# A minibinder for an enoyl-ACP reductase-like protein

Target, an enoyl-ACP reductase-like protein from Actinomycetes: MAVNARASLLLIAAFARQIPDDGGAIVALTSDHTTGNLPYGASKGALDRIVISAARELGPRGISANVVNPGPIDTGWMDDGLRGSLTEHHPLGRLGTPTEIAGVVSFLVSGEGRWVSGQLLHTDGAFSARF

Starting binder, 94 residues: GRRWRWFAVIWAYPDDDDDDGDDTYILDILFVDEDGNGELITLRLDADGNVLDEQTREIPADEVAEVFRDRQLRASDDPDAAALADEIARRLVQ

Predicted complex (target, then binder):
């Protein structure tokens, strides 16, 4: 708990020292289901809180900040059995691709994406949209 | 057009070189300017969020994609993250 809040404040301070007044965009990239080891131990929301703090503190300087969670991605390397299982349970009947996720990240750091700020985006074709 | 002059990508992951049980963490922040040059700020944090160390490294534009890939792999420990990291880096520095 204390680590998450203080880390986000230090992150904001570091960004403030480096950021010109012209604005910019921050993206945090996560993966929370394939390795079993999340940063900050068991705190699922640690990076989310860092990003939310950055979005609010730096917003007046024209800076957006978001988190992207890509969900399962088909890189062509995946075992056929695992691929089939994930595909069967996927609302869209397929896994995402690196190109699709990269497109969202590119949008978020562009001027067109500036209005999206302070958000955790599950760019996963609704894969995580379950209870 | 020129709606942003820079962007930053953030990774957070455990610091794995500790031999006495203290929990420390790494926060890597990669700034990339409009010319594609990077600046990597690395913060090492203790469990209370105190900054134990701060380092900054300038990253030439032709090395930014490799740094992005390396940090994404450190944060995810997932082979599939490499392909995603490569595609994101290609889009952002192009």
């Amino acid at each position: 708990m204390a680590v998450n809040a203080r880390a986000s404040l230090l992150l904001i301070a570091a960004f403030a020292r480096q950021i010109p007044d012209d604005g910019g965009a921050i993206v945090a990239l996560t993966s929370d289901h394939t390795t079993g080891n999340l940063p900050y131990g068991a705190s699922k929301g640690a990076l989310d809180r860092i990003v939310i703090s950055a979005a609010r503190e730096l917003g007046p300087r024209g800076i957006s900040a978001n988190v992207v969670n890509p969900g399962p991605i088909d890189t062509g390397w995946m075992d056929d059995g695992l691929r089939g299982s994930l595909t069967e349970h996927h609302p869209l009947g397929r896994l995402g691709t690196p190109t699709e996720i990269a497109g969202v990240v590119s949008f978020l750091v562009s001027g067109e994406g500036r209005w999206v700020s302070g958000q955790l985006l599950h760019t996963d074709g609704a894969f995580s949209a379950r209870f | 057009g020129r709606r942003w002059r820079w962007f930053a990508v953030i990774w957070a992951y455990p610091d794995d070189d500790d031999d006495d049980g203290d929990d420390t963490y790494i926060l890597d922040i990669l700034f990339v300017d409009e010319d594609g040059n990077g600046e990597l700020i690395t913060l090492r944090l203790d469990a209370d969020g105190n900054v134990l160390d701060e380092q900054t490294r300038e990253i030439p534009a032709d090395e930014v994609a490799e740094v992005f890939r390396d940090r994404q792999l450190r944060a995810s420990d997932d082979p599939d993250a490499a392909a995603l990291a490569d595609e994101i880096a290609r889009r952002l520095v192009q």

The site centres on a target strand, Gly24 to Leu29, which pairs with the binder's first strand. The binder's sheet also meets the target helix bearing Leu11 and Phe15, while its second helix lies against target Thr75 and the stretch from Pro98 to Ser106.

All structures and binding outcomes here are computed, not measured. Each round makes one replacement in the template, the best binder so far.

## 1. Asp80Ile

With Asp80Ile, predicted binding comes out weaker than for the template. Asp80, in the binder's second helix, packs against and hydrogen-bonds to target Thr75. Isoleucine keeps the packing and reaches target Ile73, but cannot make the bond. A polar side chain may suit this spot better.

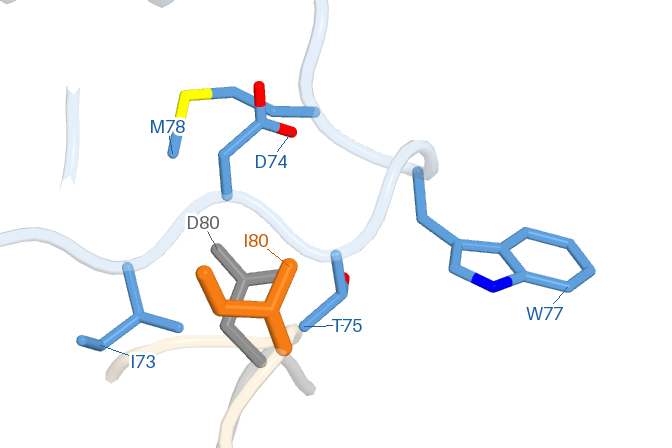
Asp80Ile near target Ile73, Thr75 and Trp77, with the old side chain gray, the new one orange and target residues blue. Only one of the repeated predictions is pictured each time, with dashes for its possible hydrogen bonds; the text goes by what most predictions agree on, which may be fewer bonds.

## 2. Glu87Leu

Glu87Leu is flagged for a possible large loss of predicted affinity. Further along the same helix, Glu87 rests on target Pro98, Thr99 and Ala102 and hydrogen-bonds to Thr99. The leucine variant cannot be placed reliably on the target, suggesting that glutamate's reach or polar tip matters.

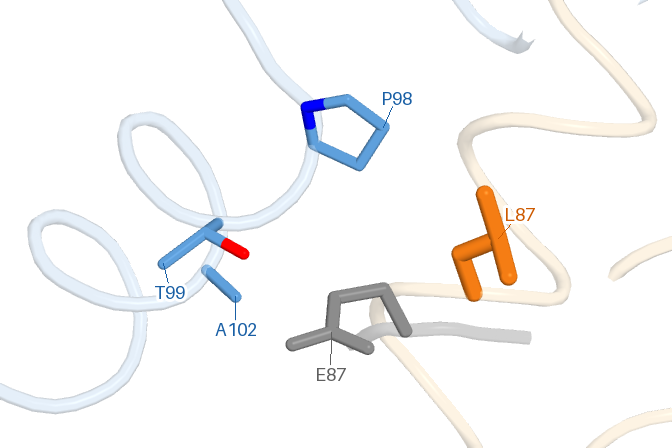
Glu87Leu beside target Pro98, Thr99 and Ala102.

## 3. Trp6Met

As far as predicted binding goes, Trp6Met is highly detrimental. Just before the binder's first strand, Trp6 covers target Ile19, Pro20, Gly24, Ile26 and Ile63. With methionine, no trustworthy complex emerges. A thin, flexible chain probably cannot cover this hydrophobic patch as the broad indole ring does.

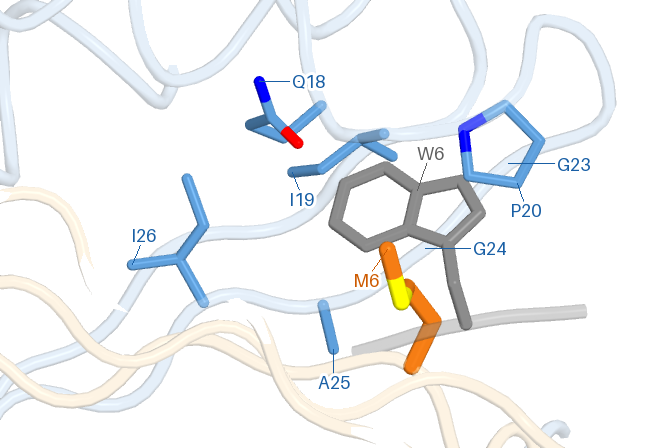
Trp6Met near target Ile19, Pro20, Gly24 and Ile26.

## 4. Trp11Asn

Trp11Asn leaves a much weaker binder in the prediction. Trp11, on the first strand, only grazes target Leu29, yet the variant has no dependable binding position. That contact does not explain the loss. The tryptophan may support the binder's own fold, and asparagine is generally a poor strand former.

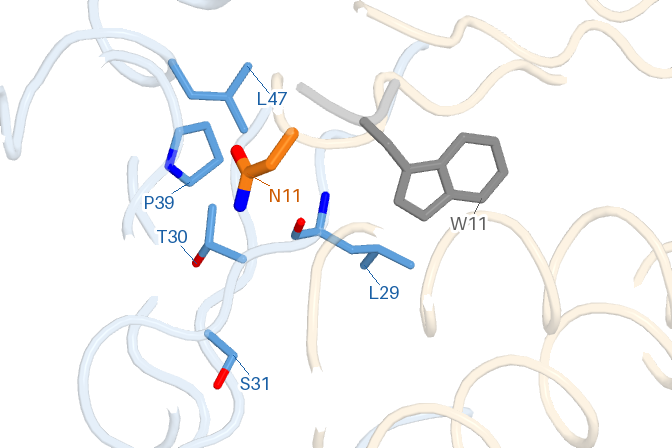
Trp11Asn, with the variant laid onto the earlier design's pose, near target Leu29, Thr30 and Ser31.

## 5. Glu39Thr

With Glu39Thr, modelled binding comes out stronger than for the template. Glu39, on the binder's third strand, hardly reaches target Gln18, whereas threonine packs against target Phe15. Binder Ile29, Leu43 and Leu92 also gain contacts with target Ile12, Ser8 and Val109, respectively. Threonine favors strands, and its methyl group plausibly suits an aromatic neighbour better than a carboxylate does. This variant becomes the template.

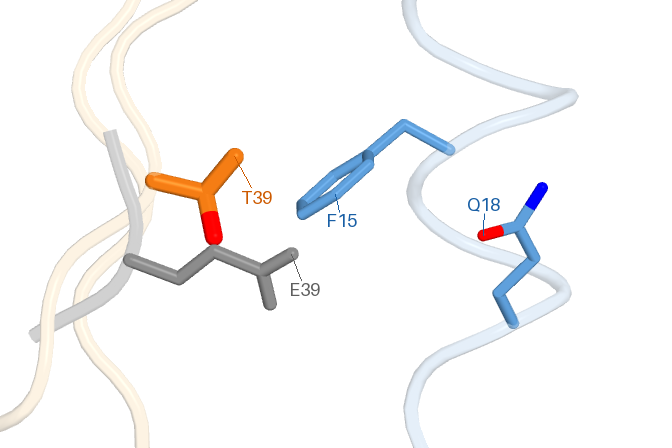
Glu39Thr beside target Phe15 and Gln18.

## 6. Trp4Arg

Trp4Arg is flagged for a possible gain in predicted affinity. In the binder's opening loop, Trp4 lies against target residues including Gly24, Gly62 and Arg114, and hydrogen-bonds to the backbone of target Val109 and Ser110. Arg4 makes no lasting contact.

Its neighbours adjust: binder Trp6 gains packing on target Gly23, and binder Arg5 now hydrogen-bonds to the backbone of target Gly24, Gly62, Val109 and Ser110, despite lying near the positive Arg114. Removing the tryptophan may therefore free the site for Arg5. The template now carries both Glu39Thr and Trp4Arg.

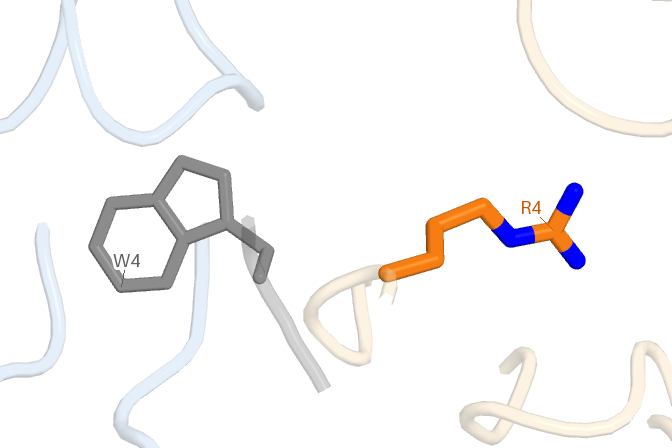
Trp4Arg, with the old binder laid onto the new pose and no target residue close enough to be drawn.

## 7. Leu84Asn

For predicted binding, Leu84Asn is severely detrimental. Leu84, in the second helix, nestles against target Pro70, Pro98 and Ile101. Asparagine only brushes these and target Ile73. A shorter, polar side chain probably leaves this hydrophobic hollow poorly filled.

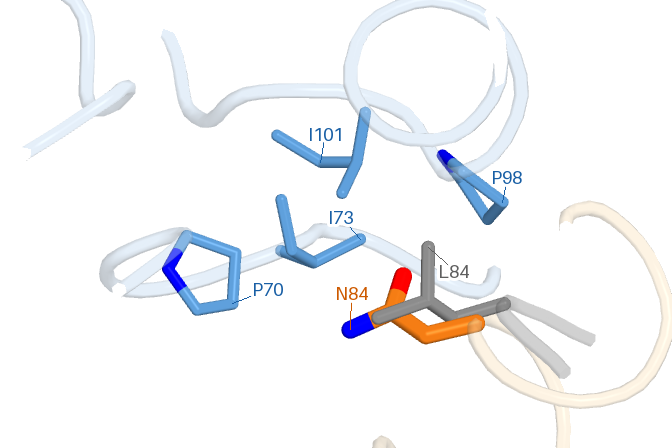
Leu84Asn among target Pro70, Ile73, Pro98 and Ile101.

## 8. Asp80Ser

Asp80Ser leaves a binder predicted to be about equally good. In this template, Asp80 packs on target Thr75 and Trp77, while serine keeps only Thr75. Together with the isoleucine result, this suggests that a small polar residue suffices and the charge is dispensable. The template keeps aspartate.

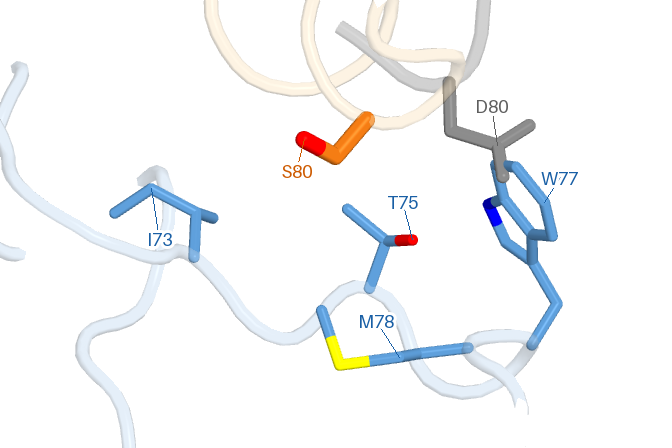
Asp80Ser near target Thr75 and Trp77.

## 9. Asp23Tyr

With Asp23Tyr, computed binding comes out about equal to the template's. Asp23, in a binder loop, touches target Pro39, and the larger tyrosine adds target Leu38. Binder Glu87 gains a hydrogen bond to target Thr99, while binder Tyr25 loses target Ala42. These shifts bring no evident net benefit, and Asp23 stays.

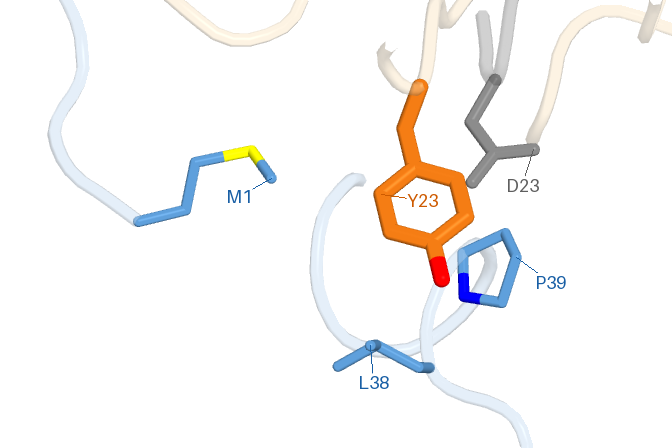
Asp23Tyr beside target Leu38 and Pro39.

## 10. Phe7Tyr

Phe7Tyr is flagged as probably making little difference to predicted affinity. Either ring, on the first strand, packs against target Val109, so the added hydroxyl seems tolerated. Binder Arg4 picks up hydrogen bonds to target Ser64 and the Gly24 backbone, without a clear payoff. The template is unchanged.

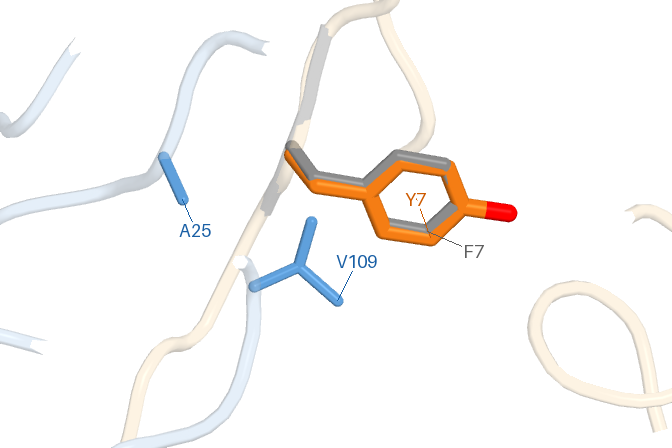
Phe7Tyr near target Ala25 and Val109.

## 11. Tyr25Trp

As far as modelled binding goes, Tyr25Trp is roughly neutral. Tyr25, on the second strand, lies along the target helix at Ala42, Ser43 and Ala46. Tryptophan keeps only Ala46, while binder Pro14 gains target Leu38. This surface of small residues appears to accept either ring. Tyrosine is retained.

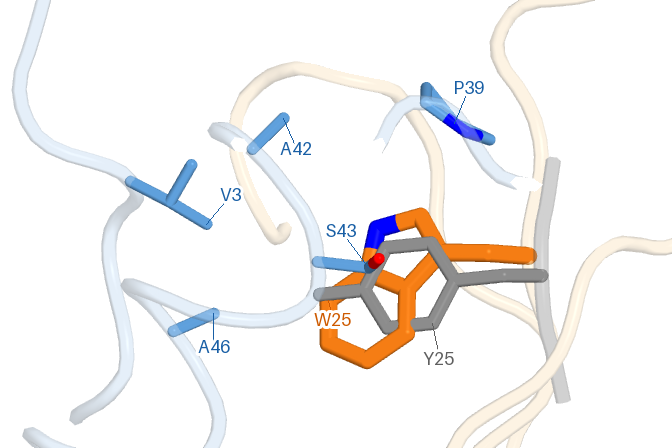
Tyr25Trp beside target Ala42, Ser43 and Ala46.

## 12. Ile10Val

Ile10Val leaves a binder expected to be weaker. Ile10, on the first strand, makes backbone hydrogen bonds to target Val27 and Leu29 and packs on target Ile26, Ala28 and Leu47. Valine preserves the pairing but, being one carbon smaller, loses Ile26. Some contacts elsewhere also lapse, including the backbone bond between binder Asp48 and target Asn4. A looser hydrophobic fit is the likely cause.

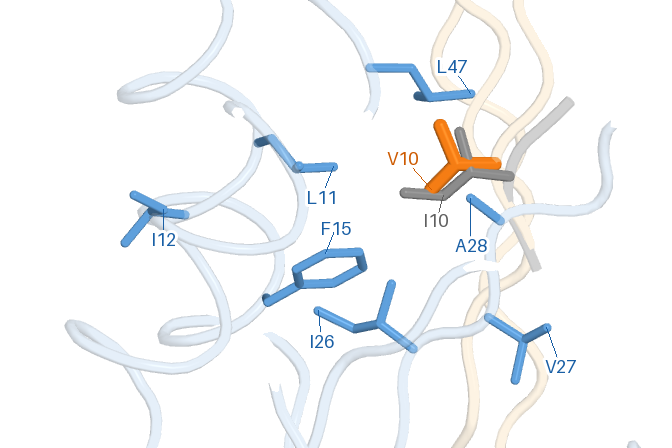
Ile10Val among target Ile26, Val27, Ala28 and Leu47.

## 13. Arg3Lys

With Arg3Lys, predicted binding is about the same as for the template. Neither side chain, near the binder's N-terminus, stays in contact with the target, and both are positive. The interface has little reason to respond, and Arg3 remains.

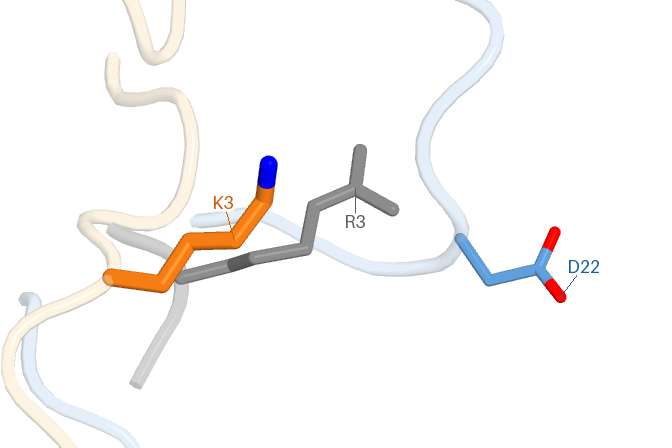
Arg3Lys with target Asp22.

## 14. Leu84His

Leu84His is flagged for a possible steep drop in predicted affinity. Histidine keeps leucine's contacts with target Pro70 and Pro98 but loses Ile101. Elsewhere, binder Trp6 loses target Ile26. Histidine is flat and, like asparagine, polar, so both results suggest that this hollow needs an aliphatic side chain.

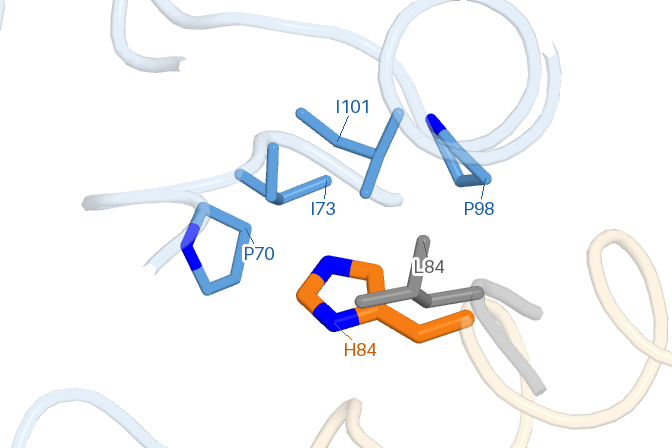
Leu84His among target Pro70, Ile73, Pro98 and Ile101.

## 15. Arg5Met

For computed binding, Arg5Met is strongly detrimental. Arg5, in the opening loop, hydrogen-bonds to the backbone of target Gly24, Gly62, Val109 and Ser110. Methionine cannot donate these bonds and simply packs on target Arg114. Binder Trp6 also loses its hold on target Ala16 and Gly23. The arginine's bonds apparently outweigh any repulsion from Arg114.

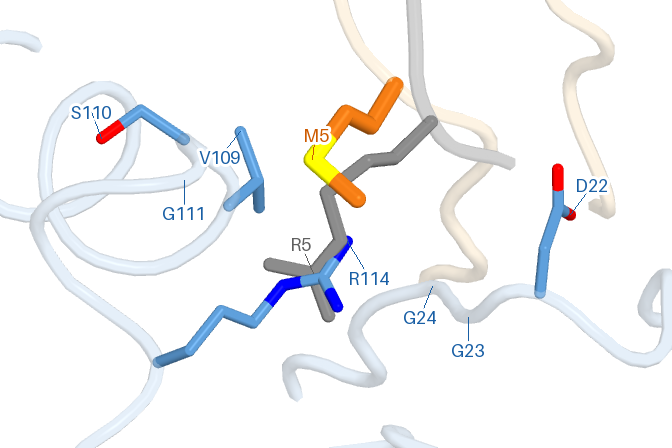
Arg5Met near target Gly24, Val109, Ser110 and Arg114.

## 16. Leu27Thr

Leu27Thr leaves a weaker binder in the model. Leu27, on the second strand, lightly touches target Ser8, Leu47 and Ile50, while threonine makes no persistent contact. The bond between binder Asp48 and target Asn4 also disappears. Even light hydrophobic cover may help here, though such slight contacts leave the reason uncertain.

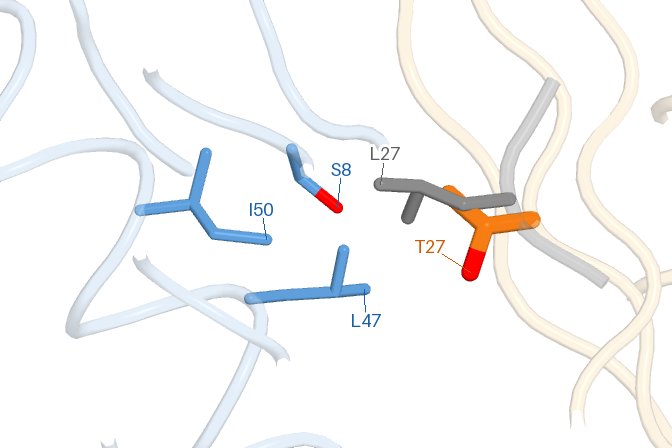
Leu27Thr near target Ser8, Leu47 and Ile50.

## The final design

The best design combines Glu39Thr and Trp4Arg. It is predicted to bind far better than the starting binder, with a confidently modelled interface.

Final sequence: GRRRRWFAVIWAYPDDDDDDGDDTYILDILFVDEDGNGTLITLRLDADGNVLDEQTREIPADEVAEVFRDRQLRASDDPDAAALADEIARRLVQ

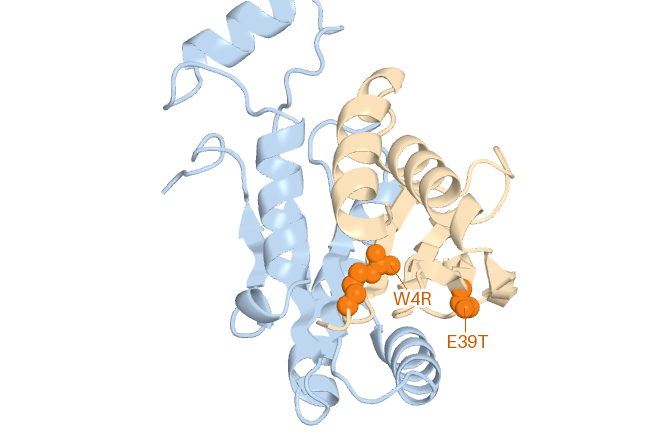
The whole final complex, with the target pale blue, the binder pale orange and side chains that differ from the start as orange spheres.

## What the target wants

The predictions favor a binder strand paired with target Ala25, Val27 and Leu29, backed by well-fitted hydrophobic side chains. On the binder, that means a broad ring at position 6 for the target's Ile19, Ile26 and Ile63 patch, isoleucine at 10 and leucine at 27. Trp11 is worth keeping despite its slight contact.

The predictions also favor arginine at binder position 5 to bond with the target backbone, arginine over tryptophan at 4, and threonine at 39 against target Phe15. Along the second helix, they favor a small polar residue at 80, leucine at 84 for the target's Pro70, Pro98 and Ile101 hollow, and glutamate at 87 beside target Thr99. Binder positions 3, 7, 23 and 25 tolerate the alternatives tried.

The changes to avoid, by these predictions, are polar side chains at binder position 84, smaller ones at 6, 10, 11 or 27, and hydrophobic substitutes at 5, 80 or 87.